Engineer: The target is a bacterial putative pterin-4-alpha-carbinolamine dehydratase: MKRLSEYPCAATPKGAPKLTDEQQRELVQQIVDWQIELNSGTAQLSRVYQVDNFVQAMAFANQITLIAEDGNHHPALLVEWGRIRVSWWSHSIGGLHLNDFVMAAKTDEIYNAL
The starting antibody Fv, numbered sequentially along each chain: VH: QVQLVQSGAEVKKPGSSVKVSCKASGGSLTRFLISWVRQAPGQGLEWMGWIIPKTGRTNYAQKFQGRVIITADESSNTAYMELNSLKSEDTAVYYCAKFLTGLFVPGGGGGKVDEDIWGQGTMVTVSS VL: DIVLTQTPLSLPVSLGDQASISCRSSQSLDTPGVGVQLHWYLQKPGQSPKLLIYKASDRYSGVPDRFSGSGSGTDFTLKISRVEAEDLGVYFCSQYILLKPATFGAGTKLELK

Co-folded model of the target and the binder:
């Protein structure tokens, strides 16, 4: 399997199957700082990034806009002074798909390139 | 302030390889993405690829795919660009660079700054 | 791939002239979230390129206010209101977005008549 960050940005079509627990465990090895969390019964990928201040947190959020618009697949973002929480999931299936792991990996690459 | 310092000029034969080094000083190489750009004599600038030193992830221009290898060594704080199967048209100055991320006021007010940083360039001459 | 086309390729001037250099992109550089991703560099002989203008119109630290940039979409201009000897060299437009391939224009040589 090639690096998750090398896959194209994409939205998940309705009716696509959710990932199995085994598939999730394999994929998470490429995004080790992310957690799979249940939010009102919906599985989501979540990570909190530490940054220096609110301006940097907003700037990071704006870079995420690039990949979100490229794939027409958008995260939840909570921007605070010195930190930003990013959550990816596929609303169309109410859970996690390969595309969510791809976007998490690309989000990590943005952070690692700042 | 971070600086990028490159290895010295090289003269190579066609068919051989060259490996140019780019050492960061004043900061960790793993904090940013490094691009490699070349410039043939009297010509424009040509992007070759980049590396994320922290992960080793690379992206190469299509023209150089299969001939270029970009690496980074965290312990020596140095990035490398290797170009194989050299031809006379590969005669150029090779630069490593960190471009602006576009996220902060460059050189700006307060602590964190976003900087455009280029190495001094390495002349590689390919001749028979 | 994004192609940047600069005009003119050579621009002879007298000191004190106004100079204007054009860059046209093969596709829009208006970029969601991060703005216009067109930049200008000056390269003097024997030196690495130095950033002058980023995001079409913003002057980089230490760049004199006689340099100005404008444009959006596909058409961009760099102007020098009063050319000084230290401004001579080759001007490049470039585009780059974090984690994507960068490209450069062919350059415009600003030289004395």
């Amino acid at each position: 399997m090639k690096r998750l960050s090398e896959y194209p940005c994409a939205a998940t079509p309705k009716g696509a199957p959710k990932l199995t627990d085994e598939q999730q465990r394999e994929l998470v090895q490429q995004i080790v700082d992310w957690q799979i969390e249940l939010n009102s019964g919906t599985a989501q990928l979540s990570r909190v990034y530490q940054v220096d201040n609110f301006v940097q947190a907003m700037a990071f959020a704006n870079q995420i806009t690039l990949i979100a618009e490229d794939g027409n697949h958008h995260p939840a973002l909570l921007v605070e002074w010195g930190r930003i929480r990013v959550s990816w999931w596929s609303h169309s299936i109410g859970g996690l798909h390969l595309n969510d792991f791809v976007m998490a990996a690309k989000t990590d690459e943005i952070y690692n390139a700042l | 302030q971070v600086q990028l310092v490159q290895s010295g000029a090289e003269v190579k034969k066609p068919g051989s390889s060259v490996k140019v080094s780019c050492k960061a000083s004043g900061g960790s190489l793993t904090r940013f993405l490094i691009s490699w750009v070349r410039q043939a004599p009297g010509q424009g600038l040509e992007w070759m690829g980049w590396i994320i030193p922290k992960t080793g992830r690379t992206n190469y221009a299509q023209k150089f795919q299969g001939r270029v290898i970009i690496t980074a060594d965290e312990s020596s704080n140095t990035a490398y660009m290797e170009l194989n199967s050299l031809k006379s048209e590969d005669t150029a100055v090779y630069y490593c660079a960190k471009f602006l991320t576009g996220l902060f006021v460059p050189g700006g007010g307060g602590g964190k700054v976003d900087e455009d940083i280029w190495g001094q360039g390495t002349m590689v001459t390919v001749s028979s | 791939d994004i192609v940047l086309t600069q005009t003119p390729l050579s621009l002879p001037v007298s000191l004190g002239d106004q100079a204007s250099i054009s860059c046209r992109s093969s596709q829009s550089l208006d970029t969601p979230g991060v703005g216009v991703q067109l930049h200008w560099y000056l390269q003097k002989p024997g030196q690495s390129p130095k950033l002058l203008i980023y995001k079409a119109s913003d002057r980089y630290s230490g760049v004199p206010d006689r340099f100005s940039g404008s444009g959006s979409g596909t058409d961009f201009t760099l102007k020098i209101s009063r050319v000084e000897a230290e401004d001579l060299g080759v001007y490049f437009c470039s585009q780059y977005i974090l984690l994507k391939p960068a490209t450069f224009g062919a350059g415009t040589k600003l030289e004395l008549k």

Analyst: All structures and outcomes here are predicted by computation, not measured.

Engineer: What happens with heavy-chain F104G/V113Y and light-chain G33L?

Analyst: The candidate scores above the start and becomes the incumbent. Light-chain Leu33 rests against target Asn62 and Thr65, which glycine only brushed. Heavy-chain Gly104 gives up a faint contact with target Gln56, while Tyr113 grazes target Asn53 and Gln56. Added contact surface may help, but no mutation is isolated.

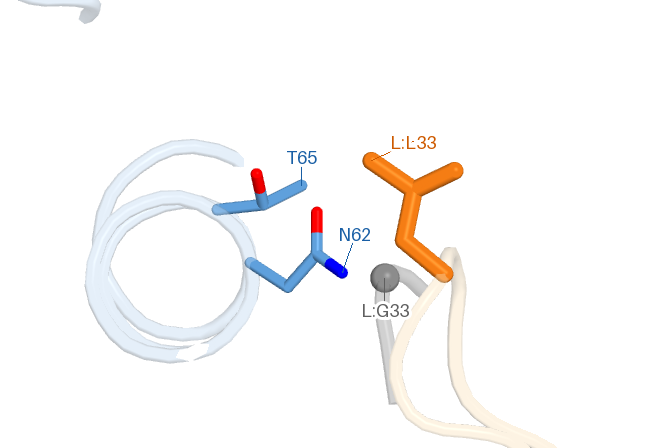
Light-chain G33L beside target Asn62 and Thr65, with the old side chain gray, the new orange and target residues blue. Each close-up shows one of several predicted models, with close polar atoms joined by dashes; a bond that most other predictions lack is treated as absent in the text.

Engineer: And heavy-chain F32L with light-chain P32R/L98V?

Analyst: It scores far below the incumbent, with no reliable placement on the target. Light-chain Pro32 had met target Thr65 and Leu66, and Leu98 had spanned target Gln63, Ile110, Ala113 and Leu114. A shorter valine might underfill that largely hydrophobic patch, though any of the mutations could be responsible.

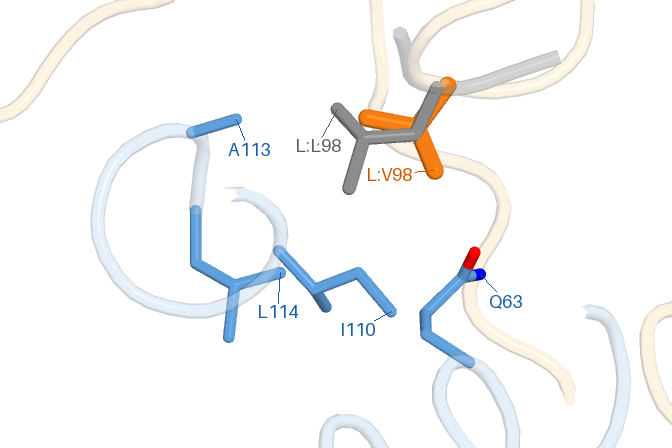
Light-chain L98V with target Gln63, Ile110, Ala113 and Leu114.

Engineer: What about heavy-chain L33F/L103Y?

Analyst: This is predicted to destabilize the complex greatly, and the binder's position becomes uncertain. The leucines had lain against the target, Leu33 at Ala113 and Leu103 at Gln56 and Leu114. Aromatic rings may be too bulky for one or both sites.

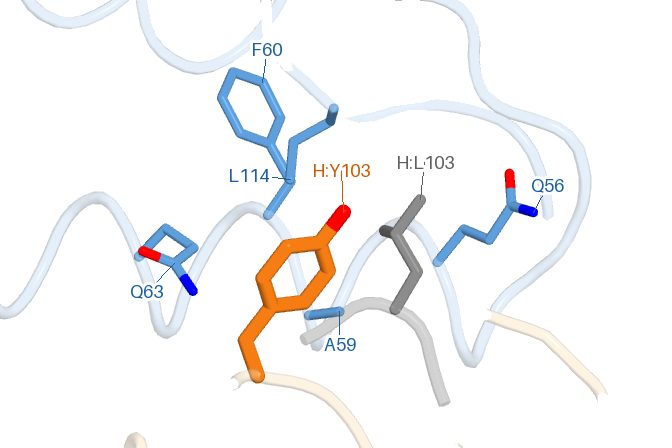
Heavy-chain L103Y, overlaid on the earlier pose, with target Gln56, Ala59, Phe60, Gln63 and Leu114.

Engineer: Heavy-chain L100F/G111S?

Analyst: The candidate scores level with the incumbent, which stays. Neither position holds a lasting target contact, before or after. Heavy-chain Thr101 loses its backbone hydrogen bond to target Gln63, apparently at little cost.

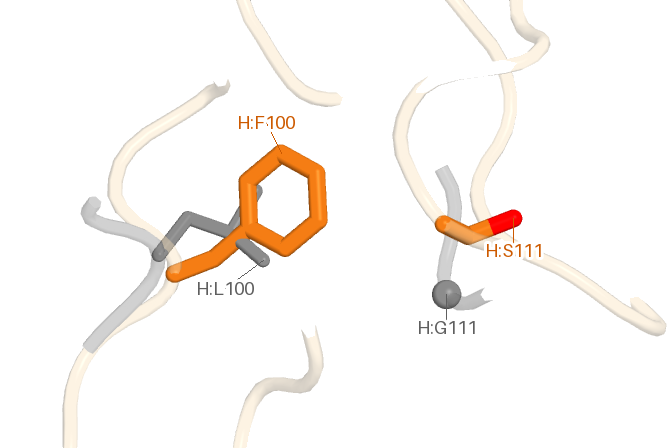
Heavy-chain L100F/G111S, with no target residue close enough to draw.

Engineer: How does heavy-chain I34L/L103V fare with light-chain L33G?

Analyst: It is computed to be neutral and is not kept. Heavy-chain Val103 trades target Gln56 and Leu114 for Ala59, and Leu34 makes no steady contact. Light-chain Gly33 loosens the contact with target Asn62 and Thr65, while heavy-chain Tyr113 gains a backbone hydrogen bond to target Gln56. Either the light-chain leucine matters little or other changes compensate.

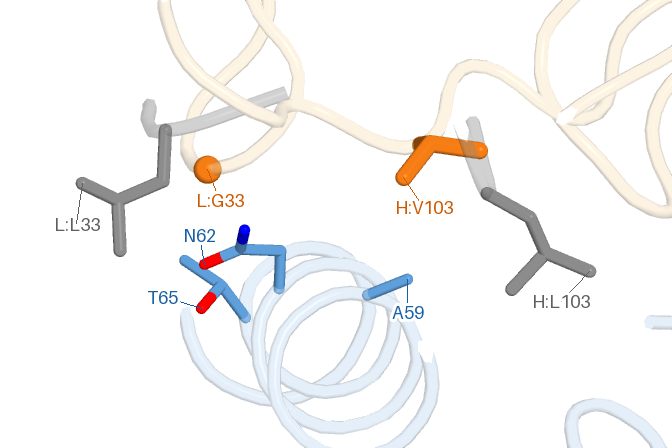
Heavy-chain L103V and light-chain L33G, the old binder overlaid on the new pose, with target Ala59, Asn62 and Thr65.

Engineer: And heavy-chain L103V with light-chain I97L?

Analyst: Predicted stability hardly moves, so the incumbent stands. Heavy-chain Val103 again settles on target Ala59, and light-chain Leu97 meets target Leu66 more fully than isoleucine did. That closer hydrophobic contact brings no net gain.

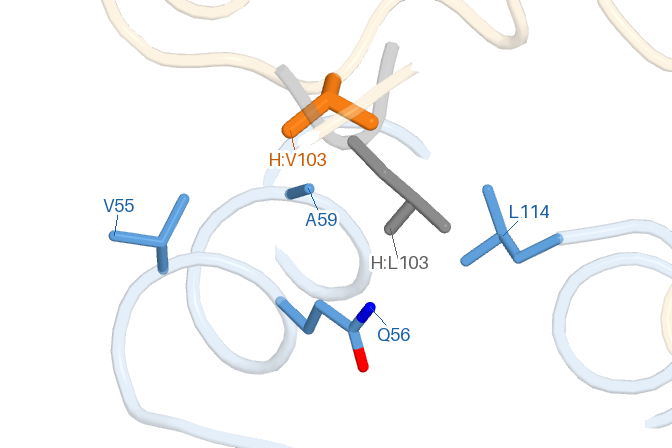
Heavy-chain L103V with target Val55, Gln56, Ala59 and Leu114.

Engineer: Heavy-chain I34L alone?

Analyst: It scores about the same and is dropped. Neither isomer engages the target steadily, which probably explains the tolerance.

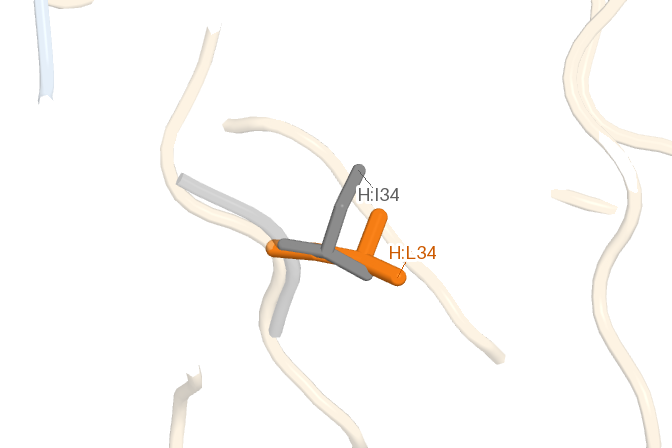
Heavy-chain I34L, with no target residue within drawing range.

Engineer: What does heavy-chain F32R do?

Analyst: It is predicted to stabilize the complex and joins the incumbent. Phenylalanine skimmed target Ala113 and Leu114, and arginine only skims Asn112 and Leu114. Its neighbor, heavy-chain Arg31, however, now lies against target Tyr111 and Asn112 and forms a backbone-to-backbone hydrogen bond with Leu114. The benefit therefore seems indirect, perhaps from reseating the loop at the target's C-terminal end.

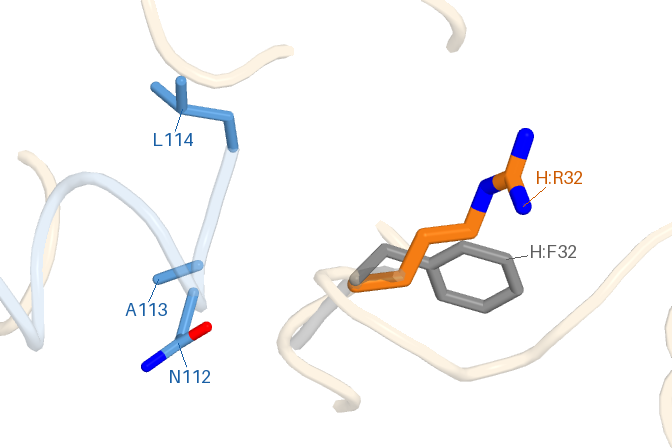
Heavy-chain F32R near target Asn112, Ala113 and Leu114.

Engineer: Suppose we take heavy-chain R32F/L103V with light-chain Y96H?

Analyst: That is computed to be unfavorable. With phenylalanine back, heavy-chain Arg31 loses its new contacts, consistent with an indirect role for Arg32. Heavy-chain Arg57 also sits near the like-charged target Arg3. Heavy-chain Val103 keeps target Ala59, and light-chain position 96 has no steady contact either way.

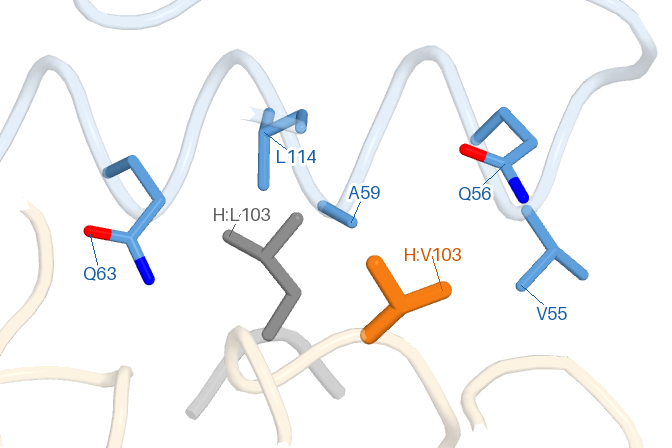
Heavy-chain L103V among target Val55, Gln56, Ala59, Gln63 and Leu114.

Engineer: Heavy-chain R32Y/G56S with light-chain L99F?

Analyst: The candidate scores far below the incumbent. Light-chain Phe99 meets target Glu109, Ile110 and Ala113 as leucine did, and the heavy-chain replacements touch only lightly. Heavy-chain Arg31 again leaves target Tyr111 and Asn112, and light-chain Pro32 leaves target Leu66, but the contacts don't fully explain so large a drop.

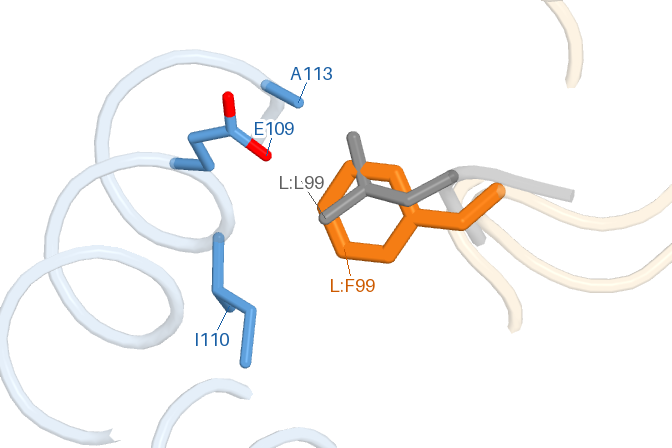
Light-chain L99F with target Glu109, Ile110 and Ala113.

Engineer: What about heavy-chain I52L/L103F and light-chain L98H?

Analyst: Together they are computed to be strongly unfavorable. Light-chain His98 keeps target Ala113 but loses Gln63 and Ile110, suggesting that a polar ring suits this patch poorly. Heavy-chain Phe103 only grazes target Ala59, and Leu52 swaps target Asn112 for Ala113. Contacts elsewhere also disappear, so the cause may be shared.

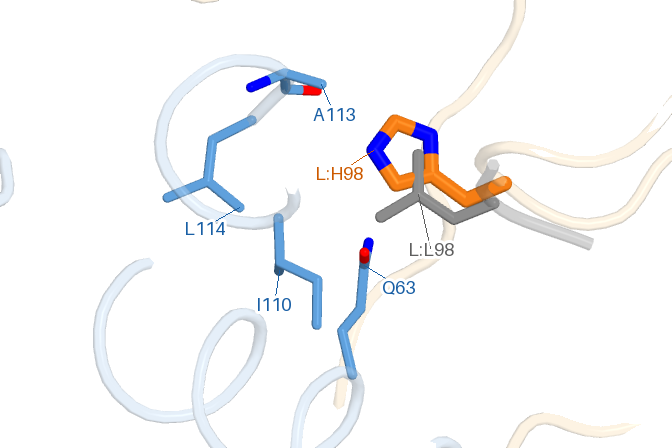
Light-chain L98H with target Gln63, Ile110, Ala113 and Leu114.

Engineer: And heavy-chain R31G?

Analyst: It is predicted to destabilize the complex. Contact with target Tyr111 and the hydrogen bond to Leu114 vanish, and heavy-chain Lys54 slips off target Asn112. Glycine has no side chain to lay against the target, and its flexibility may loosen the loop.

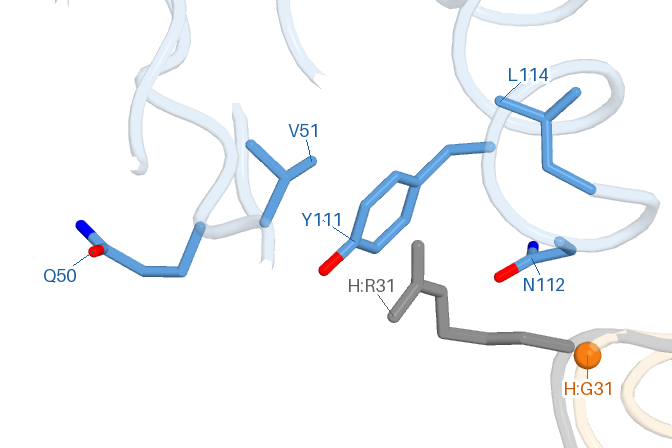
Heavy-chain R31G with target Gln50, Val51, Tyr111, Asn112 and Leu114.

Engineer: Heavy-chain G56N?

Analyst: The prediction is essentially unchanged, and glycine stays. Both residues merely brush target Arg3, so there appears to be room here but little to gain.

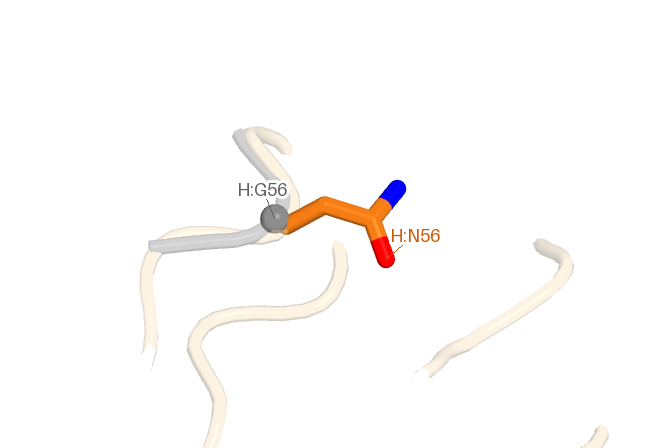
Heavy-chain G56N, with no target residue near enough to show.

Engineer: How about heavy-chain K54R?

Analyst: It scores alongside the incumbent without replacing it. Both long, positively charged side chains rest against target Asn112 and seem interchangeable.

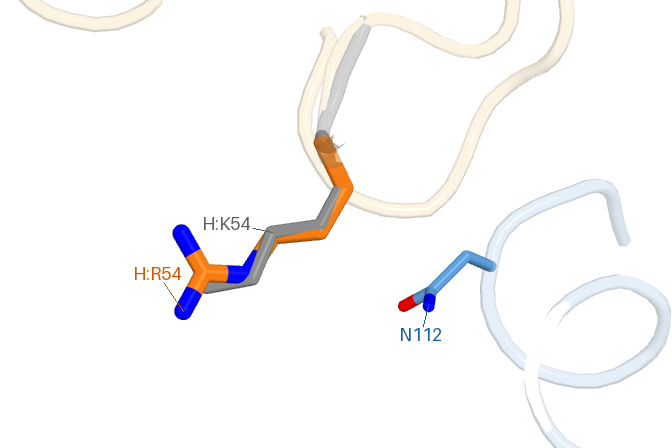
Heavy-chain K54R beside target Asn112.

Engineer: Heavy-chain L103V with light-chain T31V?

Analyst: This pair is computed to be favorable and is carried forward. Heavy-chain Val103 now meets target Gln56 and Leu114 as well as Ala59. Light-chain Val31, like threonine, only grazes target Leu66, though a methyl may suit that neighbor better than a hydroxyl. The gain comes despite heavy-chain Arg31 and Thr101 losing their backbone hydrogen bonds. Earlier candidates with Val103 did not improve, so it cannot take sole credit.

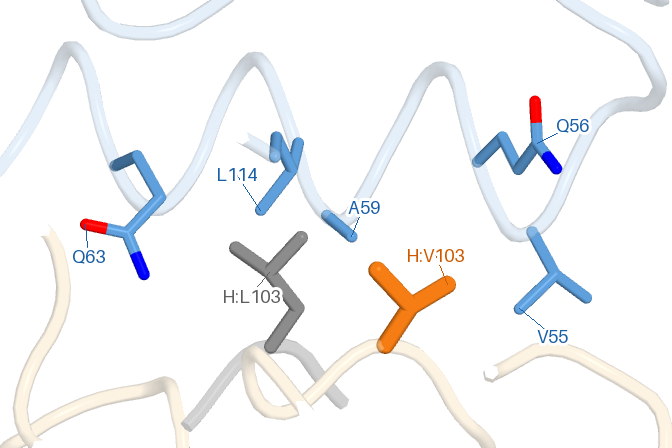
Heavy-chain L103V with target Val55, Gln56, Ala59, Gln63 and Leu114.

Engineer: And heavy-chain R57N/Y113T?

Analyst: These are predicted to destabilize the complex severely. Arg57 formed salt bridges with target Glu6 and Glu109, whereas neutral Asn57 offers a hydrogen bond to Glu109 and stays against target Arg3. The smaller Thr113 gives up tyrosine's contacts with target Asn53 and Val55. Either loss could matter.

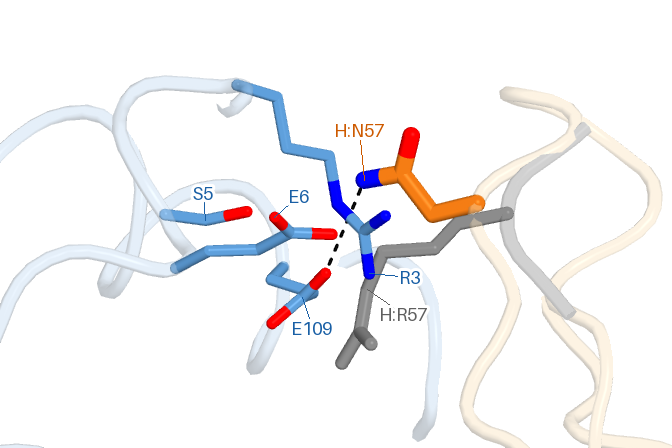
Heavy-chain R57N with target Arg3, Ser5, Glu6 and Glu109.

Engineer: Which design is best overall?

Analyst: The one with heavy-chain F32R/L103V/F104G/V113Y and light-chain T31V/G33L. It scores far above the start, with a confidently predicted interface: VH: QVQLVQSGAEVKKPGSSVKVSCKASGGSLTRRLISWVRQAPGQGLEWMGWIIPKTGRTNYAQKFQGRVIITADESSNTAYMELNSLKSEDTAVYYCAKFLTGVGVPGGGGGKYDEDIWGQGTMVTVSS VL: DIVLTQTPLSLPVSLGDQASISCRSSQSLDVPLVGVQLHWYLQKPGQSPKLLIYKASDRYSGVPDRFSGSGSGTDFTLKISRVEAEDLGVYFCSQYILLKPATFGAGTKLELK

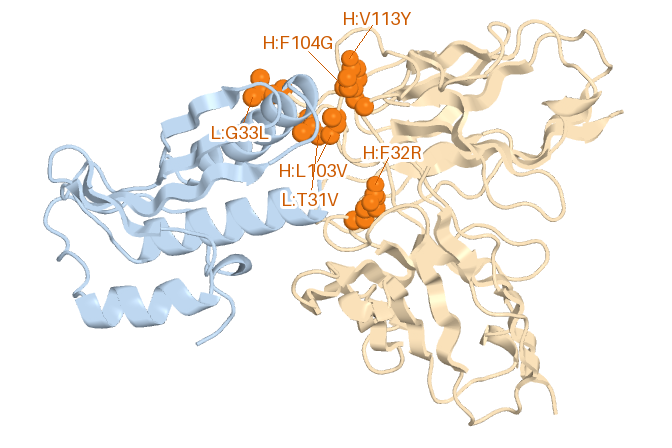
The final complex, target pale blue and binder pale orange, with side chains that differ from the start as orange spheres.

Engineer: So what does this target want from a binder?

Analyst: The predictions favor aliphatic side chains against its C-terminal end and the helix containing Ala59. Light-chain Leu98 and Leu99 cover target Ile110 and Ala113, heavy-chain Leu33 and Ile52 adjoin them on the same target stretch, and heavy-chain Val103 spans target Gln56, Ala59 and Leu114.

Around that core, they favor heavy-chain Arg57 paired with target Glu6 and Glu109, and heavy-chain Arg31 against target Tyr111, apparently supported by Arg32. Lysine or arginine serves at heavy-chain 54. Heavy-chain Tyr113 by target Asn53 and Val55, and light-chain Leu33 by target Asn62 and Thr65, extend the interface, though their separate worth is unresolved.

The clearest things to avoid are glycine at heavy-chain 31 and phenylalanine at heavy-chain 32. Rings at heavy-chain 33 or 103 or light-chain 98 or 99, shortening light-chain Leu98, and removing the charge at heavy-chain 57 also look risky, but that evidence comes only from combined mutations.